# Designing a nanobody against a DUF2007 domain protein

The target is a DUF2007 domain-containing protein from Bacteroidaceae, and the sequence used here may be just one domain of it.

Target sequence: MEENVFESLVEVFRGNLWEAELIKGLLESAGVESMIKDETLSAVTSPYANMGGNVLVLVNKEEEVYAKEVVARRSV

The binder is a 114-residue nanobody (VHH), numbered sequentially along its chain rather than by an antibody scheme.

Starting design: QVQLVESGGGLVQAEGSLRLSCLVSGDISNASWMGWYRQAPGKQREFVARILSSGPTFYADSVRGRFTISKDNSKKTLYLQMGSLQPEDTAVYYCRLRLSRSYWGQGTQVTVSS

This is the structural model for those sequences.
Amino acid sequence: MEENVFESLVEVFRGNLWEAELIKGLLESAGVESMIKDETLSAVTSPYANMGGNVLVLVNKEEEVYAKEVVARRSV
Amino acid sequence: QVQLVESGGGLVQAEGSLRLSCLVSGDISNASWMGWYRQAPGKQREFVARILSSGPTFYADSVRGRFTISKDNSKKTLYLQMGSLQPEDTAVYYCRLRLSRSYWGQGTQVTVSS
């Protein structure tokens, strides 16, 4: 197992599950590996629970700038 | 078993051009994509360009329109044609191959003087 791989993950998007899955699909189609971290369960005790989702899309830090460019372009 | 060797770096004047090459050895028949990354002094390594095994190419906004990624499957070589170079492009450029895991070359220095 390669050490420190998950220490380099950064958040590039947060939203509900369907938004996160859409973002993940866009990133993966561009060759950017990404991980969904569904914090909905951990957010059950949060004032944000069920109001907009709490699902993160994470990428390796070396992809952060590009991934944010991809996320930004989708909103146009 | 898989090895990547970059070449083609060097010193170039602003607005100049360079072509980087990456020679790949080993079995790459199942590679998902190949790409270029760069790391400037004191900065994090960042994505530059990627070519999927299916053909599509992708570029960081900072290089779009100036750089062209390509490959020659018969020579197992990945290329990065770099045009309109600026001092901000100064970095060590790394070739990357994605199979079951990523493989990285050792890098080639590109220095752009004004």
């Amino acid at each position: 197992m390669e050490e420190n791989v998950f220490e380099s993950l950064v958040e590039v998007f947060r939203g509900n599950l369907w938004e996160a899955e859409l973002i993940k699909g866009l990133l993966e189609s561009a060759g950017v590996e990404s991980m969904i971290k569904d914090e909905t369960l951990s957010a059950v005790t949060s004032p944000y629970a069920n109001m907009g989702g709490n699902v993160l899309v994470l990428v390796n830090k070396e992809e952060e700038v590009y991934a944010k460019e991809v996320v930004a372009r989708r909103s146009v | 078993q898989v090895q990547l060797v970059e070449s083609g770096g060097g010193l170039v004047q602003a607005e100049g051009s360079l072509r980087l090459s990456c020679l790949v050895s080993g079995d790459i028949s199942n590679a998902s994509w190949m790409g270029w990354y760069r790391q400037a002094p004191g900065k994090q390594r960042e994505f530059v360009a990627r070519i999927l095994s299916s053909g599509p190419t992708f570029y960081a906004d900072s290089v779009r329109g100036r750089f062209t990624i390509s490959k020659d499957n018969s020579k197992k070589t990945l290329y990065l044609q770099m045009g309109s170079l600026q001092p901000e492009d100064t970095a060590v450029y790394y070739c990357r191959l994605r199979l079951s895991r990523s493989y990285w070359g050792q890098g080639t220095q590109v220095t752009v003087s004004s």

The site takes in the target's helical S29 and A30, the loop from G31 to E33, a helical surface between K61 and R73, and nearby strand and loop residues. It is rich in glutamate. Every structure and every effect on binding described here comes from computation, not measurement.

All changes are made in the binder. Each design is built on the baseline, the best design so far, and compared with it.

## CDR2 and CDR3 at the helical surface

### Design 1: What do F58E, R96Y and R98D do together?

F58 in CDR2 rests against the target's A30. In CDR3, R96 forms salt bridges with the target's E62 and E63, and R98 with its E33.

Result: The design is a far poorer predicted binder, and the baseline stays. No reliable binding arrangement emerges. Removing positive charges and adding negative ones probably suits this acidic surface badly, though no single change can be blamed.

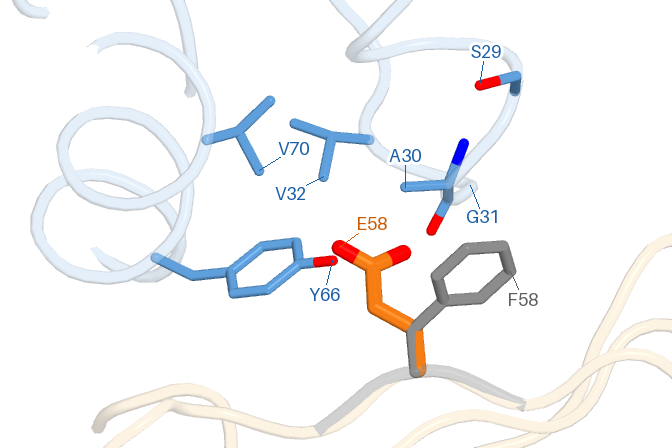
F58E laid onto the earlier design's pose near target A30, G31 and Y66, with the old side chain gray, the new one orange and target residues blue. In every panel, a dashed line is a polar contact in that particular model; some don't hold up in repeat predictions, and the text doesn't count them.

### Design 2: How does R96K compare?

R96 in CDR3 pairs with the target's neighboring glutamates E62 and E63.

Result: The design outperforms the baseline in silico, so R96K is carried forward. K96 keeps the salt bridge to E62 but not the one to E63. The contacts do not explain the gain, although lysine's slimmer tip may fit more easily while preserving the charge.

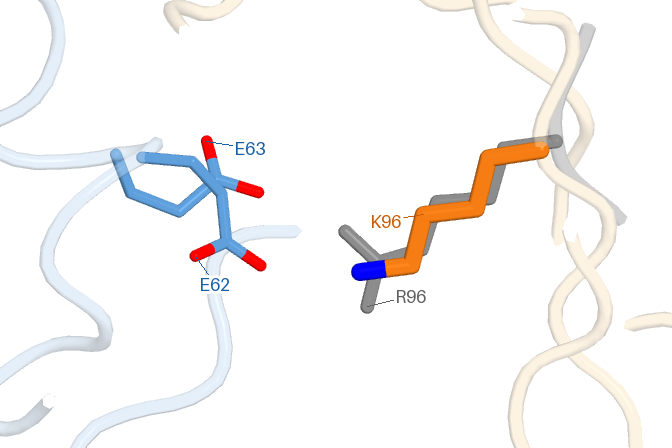
R96K with target E62 and E63.

### Design 3: What follows from F58L?

The aromatic ring of F58 in CDR2 lies against the target's A30.

Result: This design is expected to be a weaker binder and is set aside. L58 still touches A30. Both side chains are hydrophobic, but the broad, flat ring may cover this helical patch better than a branched chain.

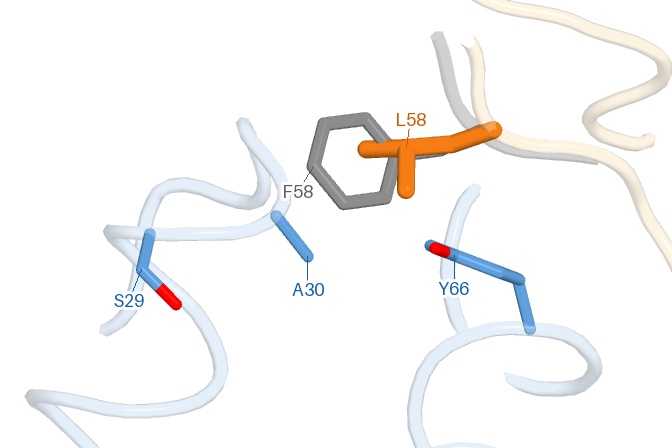
F58L with target S29, A30 and Y66.

### Design 4: What is the effect of R50L?

R50 in CDR2 hydrogen-bonds to the backbone of the target's A30, lies against G31 and forms a salt bridge with E63.

Result: The design underperforms by a wide margin in silico and is dropped. The model cannot place it on the target with confidence. Leucine offers neither charge nor a side-chain hydrogen bond, so it probably cannot link these two parts of the site as arginine does.

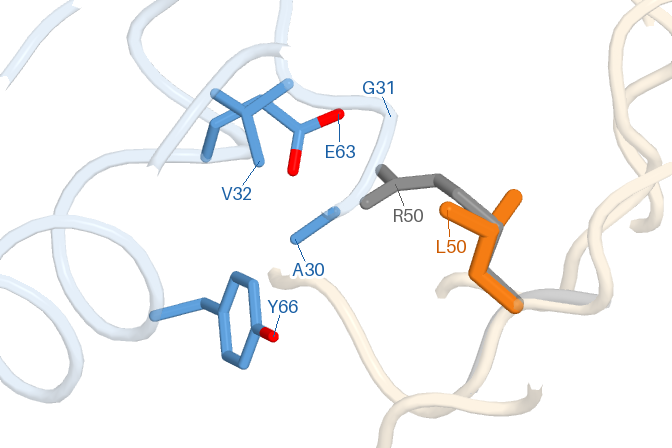
R50L laid onto the earlier design's pose, with target A30, G31 and E63.

## CDR3 and the edge of CDR2

### Design 5: How does S102R fare?

S102 in CDR3 has no lasting contact with the target.

Result: Predicted binding is about the same, and the baseline stays. R102 forms salt bridges with the target's E3 and E62, hydrogen-bonds to the backbones of E3 and V5, and leans on V5. The binder's R101 and Y103 also reach the target's E2, and W33 hydrogen-bonds to its E33. Why these contacts bring no gain is unclear.

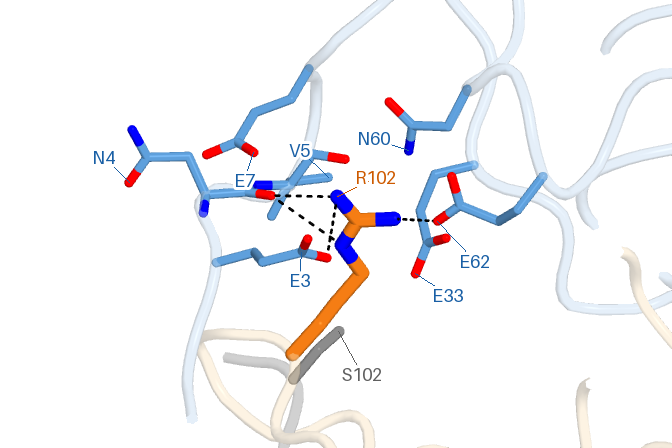
S102R with target E3, V5 and E62.

### Design 6: What does Y59R do?

Y59 in CDR2 only grazes the target's Y66.

Result: The design performs on a par with the baseline in silico and is not kept. R59 also just brushes Y66. Extra positive charge probably achieves little when it finds no acidic partner.

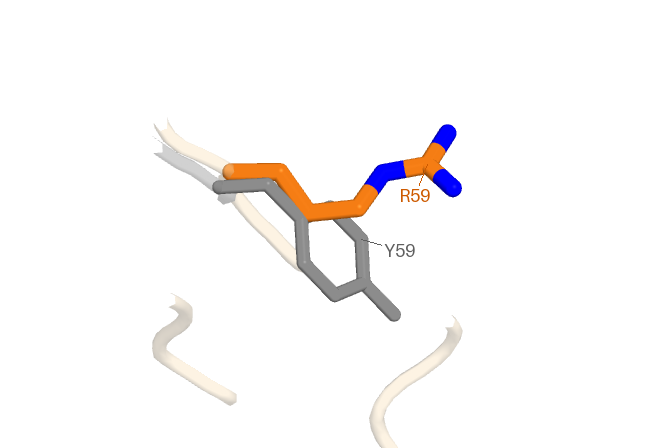
Y59R, with no target residue close enough to be drawn.

### Design 7: What happens with S102K?

The baseline still has serine at this CDR3 position, making no persistent target contact.

Result: The design is a far better predicted binder and becomes the baseline. K102 forms salt bridges with the target's E3 and E62, hydrogen-bonds to the backbones of E3 and V5, and nestles against both. The binder's W33 gains packing against the target's G31 and E33, plus a hydrogen bond to E33.

Arginine makes much the same contacts at position 102, so charge alone cannot explain the gain. The slimmer lysine may let the whole interface settle more closely, as the added W33 packing suggests.

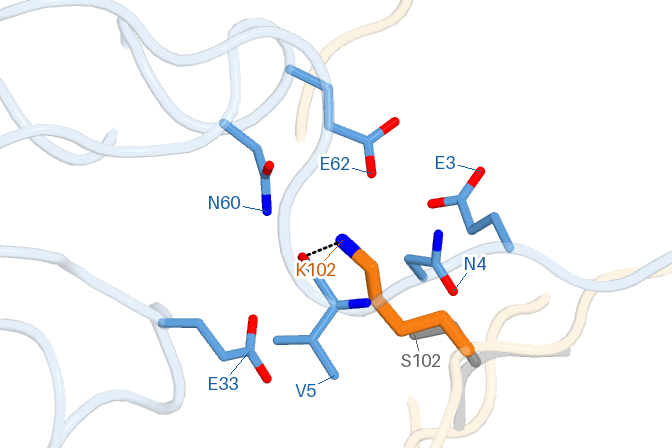
S102K with target E3, V5 and E62.

## The flanks of CDR2 and CDR3

### Design 8: How does L99S compare?

L99 lies in CDR3 and does not consistently touch the target.

Result: A much weaker binder is expected, so leucine stays. S99 makes no steady contact either. The binder's K102 gains a salt bridge to the target's E33, and W104 meets its E62, but W33 loses its packing on the target's G31 and E33 and its hydrogen bond to E33. L99 may support the loop shape that keeps W33 seated.

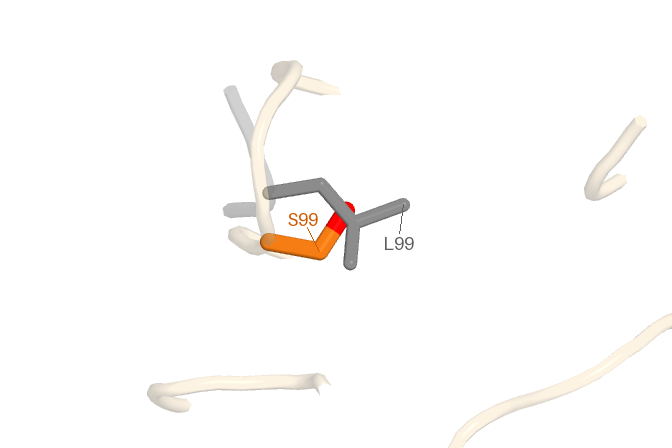
L99S, with no target residue close enough to be drawn.

### Design 9: What is the effect of L52F?

L52 in CDR2 lightly brushes the target's S29, A30 and G31.

Result: In silico, the design underperforms heavily and is discarded. F52 presses against the target's A30 and G31, and W104 meets its E62. However, the binder's W33 loses its hydrogen bond to the G31 backbone and its hold on the target's E33. The larger ring probably crowds W33 out of position.

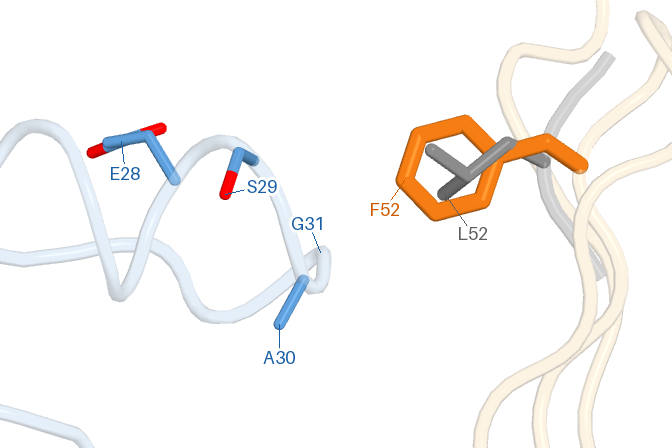
L52F with target S29, A30 and G31.

### Design 10: What do T57I, L99S and Y103F do together?

Neither T57 in CDR2 nor L99 in CDR3 has a stable target contact. Y103 in CDR3 rests on the target's E2.

Result: The combination is a poorer predicted binder and is not kept. None of the new residues holds a contact, and the binder's W33 and K102 shift as they do with L99S alone. That resemblance makes L99S the likely cause, though the other changes are not tested separately.

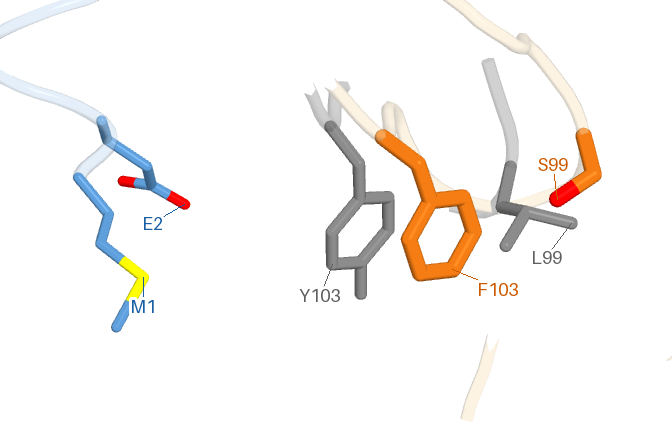
Y103F and L99S, with target M1 and E2.

### Design 11: How does Y103N fare?

The ring of Y103 in CDR3 lies against E2, near the target's N-terminus.

Result: The design underperforms in silico, leaving the baseline in place. N103 does not keep the contact. The binder's K96 also loses its salt bridges to the target's E3 and E62, and W33 its packing on E33. A ring here may help position CDR3 in a way that a small polar side chain cannot.

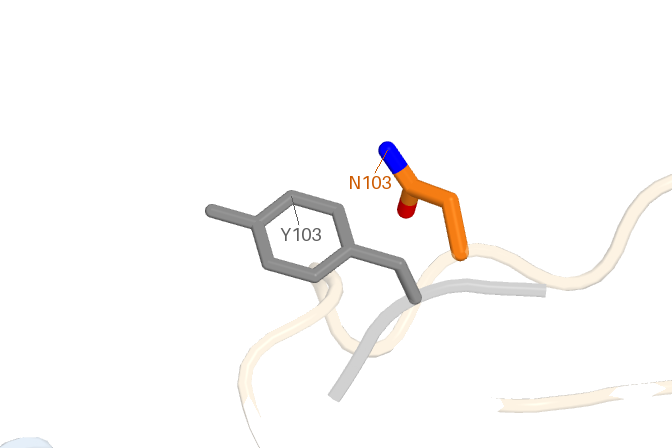
Y103N with the old binder laid onto the new pose, and no target residue close enough to be drawn.

### Design 12: What follows from L52F, S100L and R101I?

L52 in CDR2 grazes the target's S29 to G31, and S100 in CDR3 grazes its V5. R101 lies along the target's E2 and E3, with a salt bridge to E2 and a hydrogen bond to N4.

Result: This design is expected to be a far weaker binder and is dropped. F52 meets the target's A30 and G31, while L100 and I101 make no lasting contact. The binder's W33 loses the target's E33, and K96 its bridge to E3. L52F alone causes a large predicted loss, so the share of the CDR3 changes is uncertain.

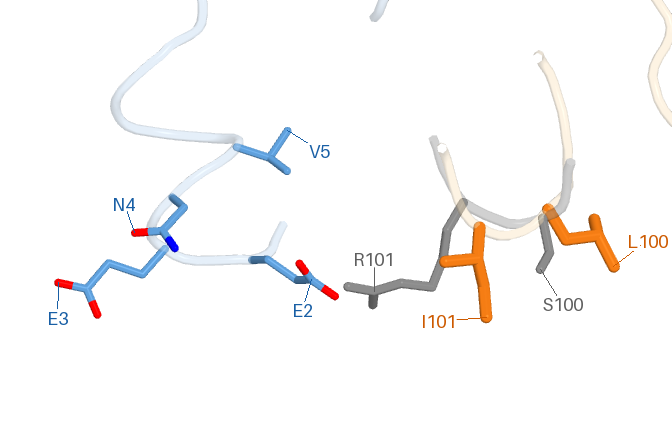
R101I and S100L, with target E2, E3, N4 and V5.

## Across the three CDR loops

### Design 13: What does R50V do?

R50 in CDR2 joins the target's A30 backbone and G31 to its E63.

Result: The design is a much poorer predicted binder, and arginine stays. No dependable complex is modelled. Like leucine, valine lacks the reach, charge and hydrogen-bond donors that this position appears to need.

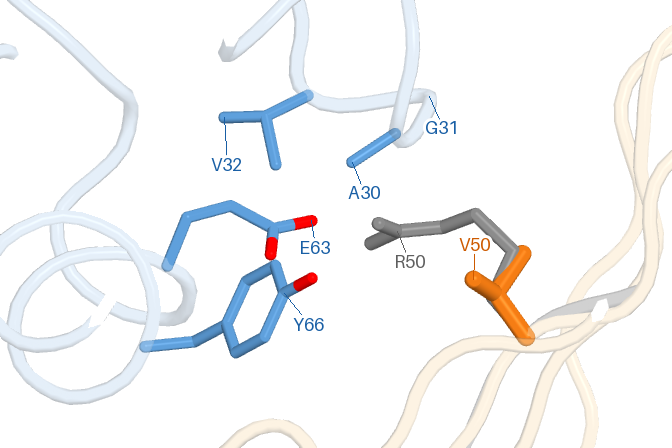
R50V laid onto the earlier design's pose, with target A30, G31 and E63.

### Design 14: How does N30S compare?

The binder's N30 sits in CDR1, without a regular target contact.

Result: Expected binding is essentially unchanged, as is the baseline. S30 also stays clear of the target. Exchanging small polar residues outside the interface probably disturbs little.

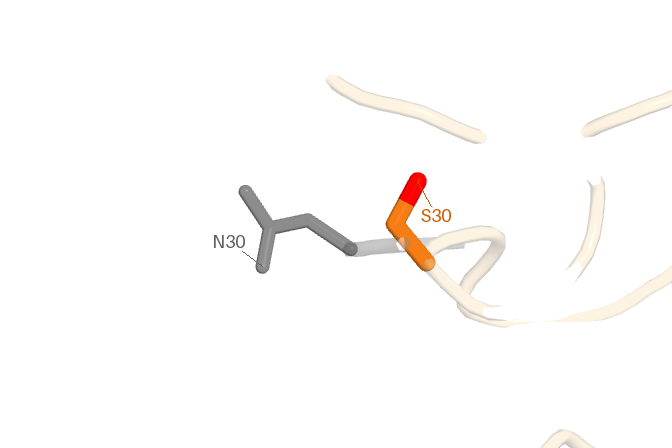
N30S, with no target residue close enough to be drawn.

### Design 15: What happens with K96G?

In the current baseline, K96 in CDR3 forms salt bridges with the target's E3 and E62.

Result: The design underperforms sharply in silico and is set aside. Its position on the target becomes uncertain. Glycine removes the charge between these glutamates and may also loosen the base of the loop.

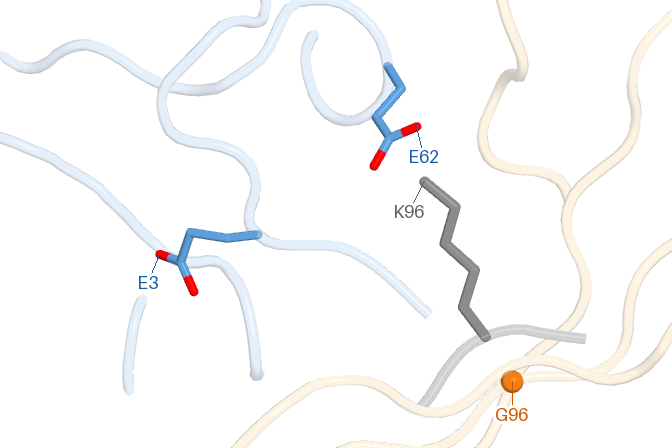
K96G with target E3 and E62.

### Design 16: What do S32K, T57I and Y103F do together?

The binder's S32 in CDR1 and T57 in CDR2 have no steady target contacts. Y103 in CDR3 rests on the target's E2.

Result: The design is expected to be a stronger binder, and all three changes enter the baseline. F103 keeps the contact with E2, so the tyrosine hydroxyl seems dispensable. K32 and I57 stay off the target, while the framework's R45 gains a salt bridge to its E3. Added positive charge or subtle repositioning may help, but no single change can be credited.

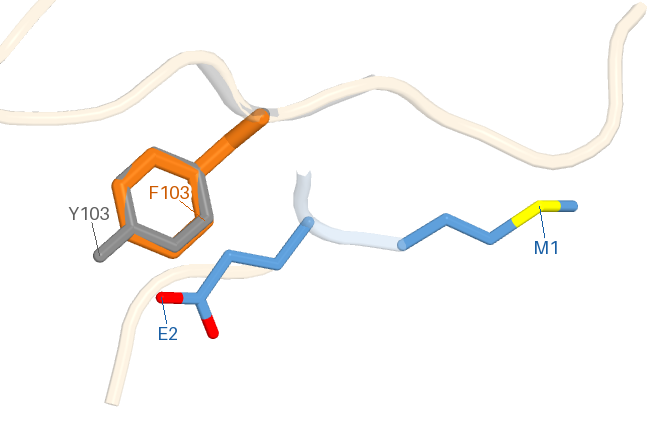
Y103F with target M1 and E2.

### Design 17: How does R50L fare on this baseline?

R50 in CDR2 still hydrogen-bonds to the target's A30 backbone, touches G31 and pairs with E63.

Result: A far weaker binder is again expected, and the change is dropped. No trustworthy binding arrangement is found. The gains made elsewhere apparently cannot replace the arginine's polar links.

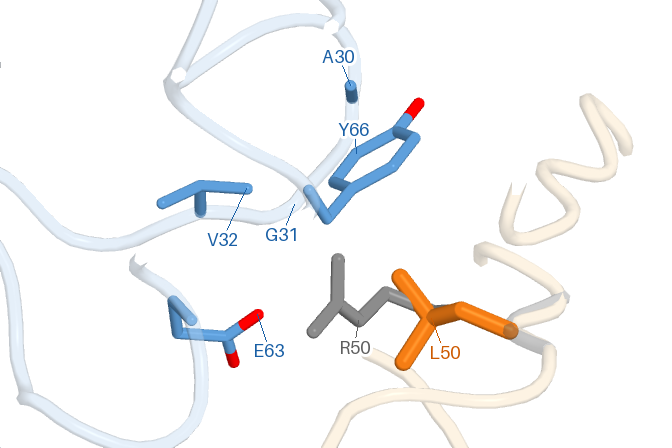
R50L laid onto the earlier design's pose, with target A30, G31 and E63.

### Design 18: What is the effect of R101N?

R101 in CDR3 lies against the target's E2, E3 and N4, forming a salt bridge with E2 and a hydrogen bond with N4.

Result: The design roughly matches the baseline in silico and is not kept. N101 hydrogen-bonds to the target's E2 and still touches E2 and E3. A neutral polar side chain seems sufficient here.

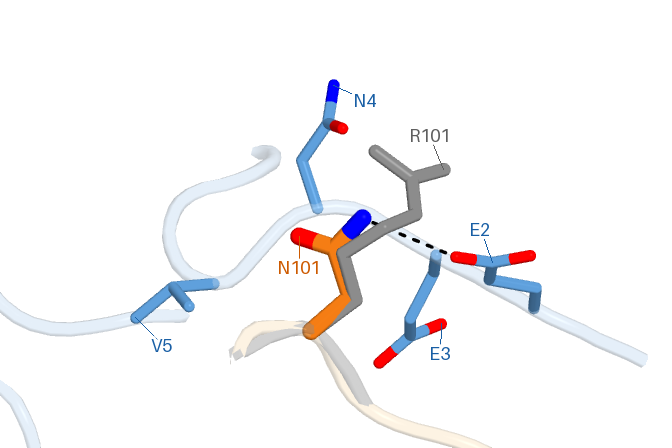
R101N with target E2, E3 and N4.

## The whole interface

The best design overall is design 16, carrying S32K, T57I, R96K, S102K and Y103F. It is a far better predicted binder than the starting design, and its interface is modelled with confidence.

Final design: QVQLVESGGGLVQAEGSLRLSCLVSGDISNAKWMGWYRQAPGKQREFVARILSSGPIFYADSVRGRFTISKDNSKKTLYLQMGSLQPEDTAVYYCKLRLSRKFWGQGTQVTVSS

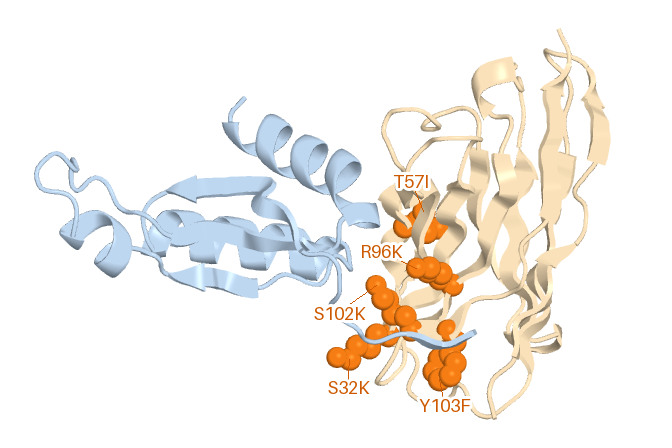
The final complex, with the target pale blue, the binder pale orange and side chains that differ from the start as orange spheres.

The predictions favor positive charges placed directly against the target's glutamates. The binder's R50 links the target's E63 to its A30 backbone, while positions 96 and 102 engage its E3 and E62, with lysine preferred to arginine at both. The binder's R45 and R98 add salt bridges to the target's E3, E62 and E33, though neither is tested alone. In the framework, the unchanged Y37, F47 and D61 hold the target's helix from E62 to R73.

The predictions also favor aromatic rings at binder positions 58 and 103, leucine at 52 and 99, and an undisturbed W33 against the target's G31 and E33. Position 101 accepts arginine or asparagine. They disfavor hydrophobic replacements for R50, glycine at 96, a bulky ring at 52, serine at 99, and combined changes that make the binding face more acidic.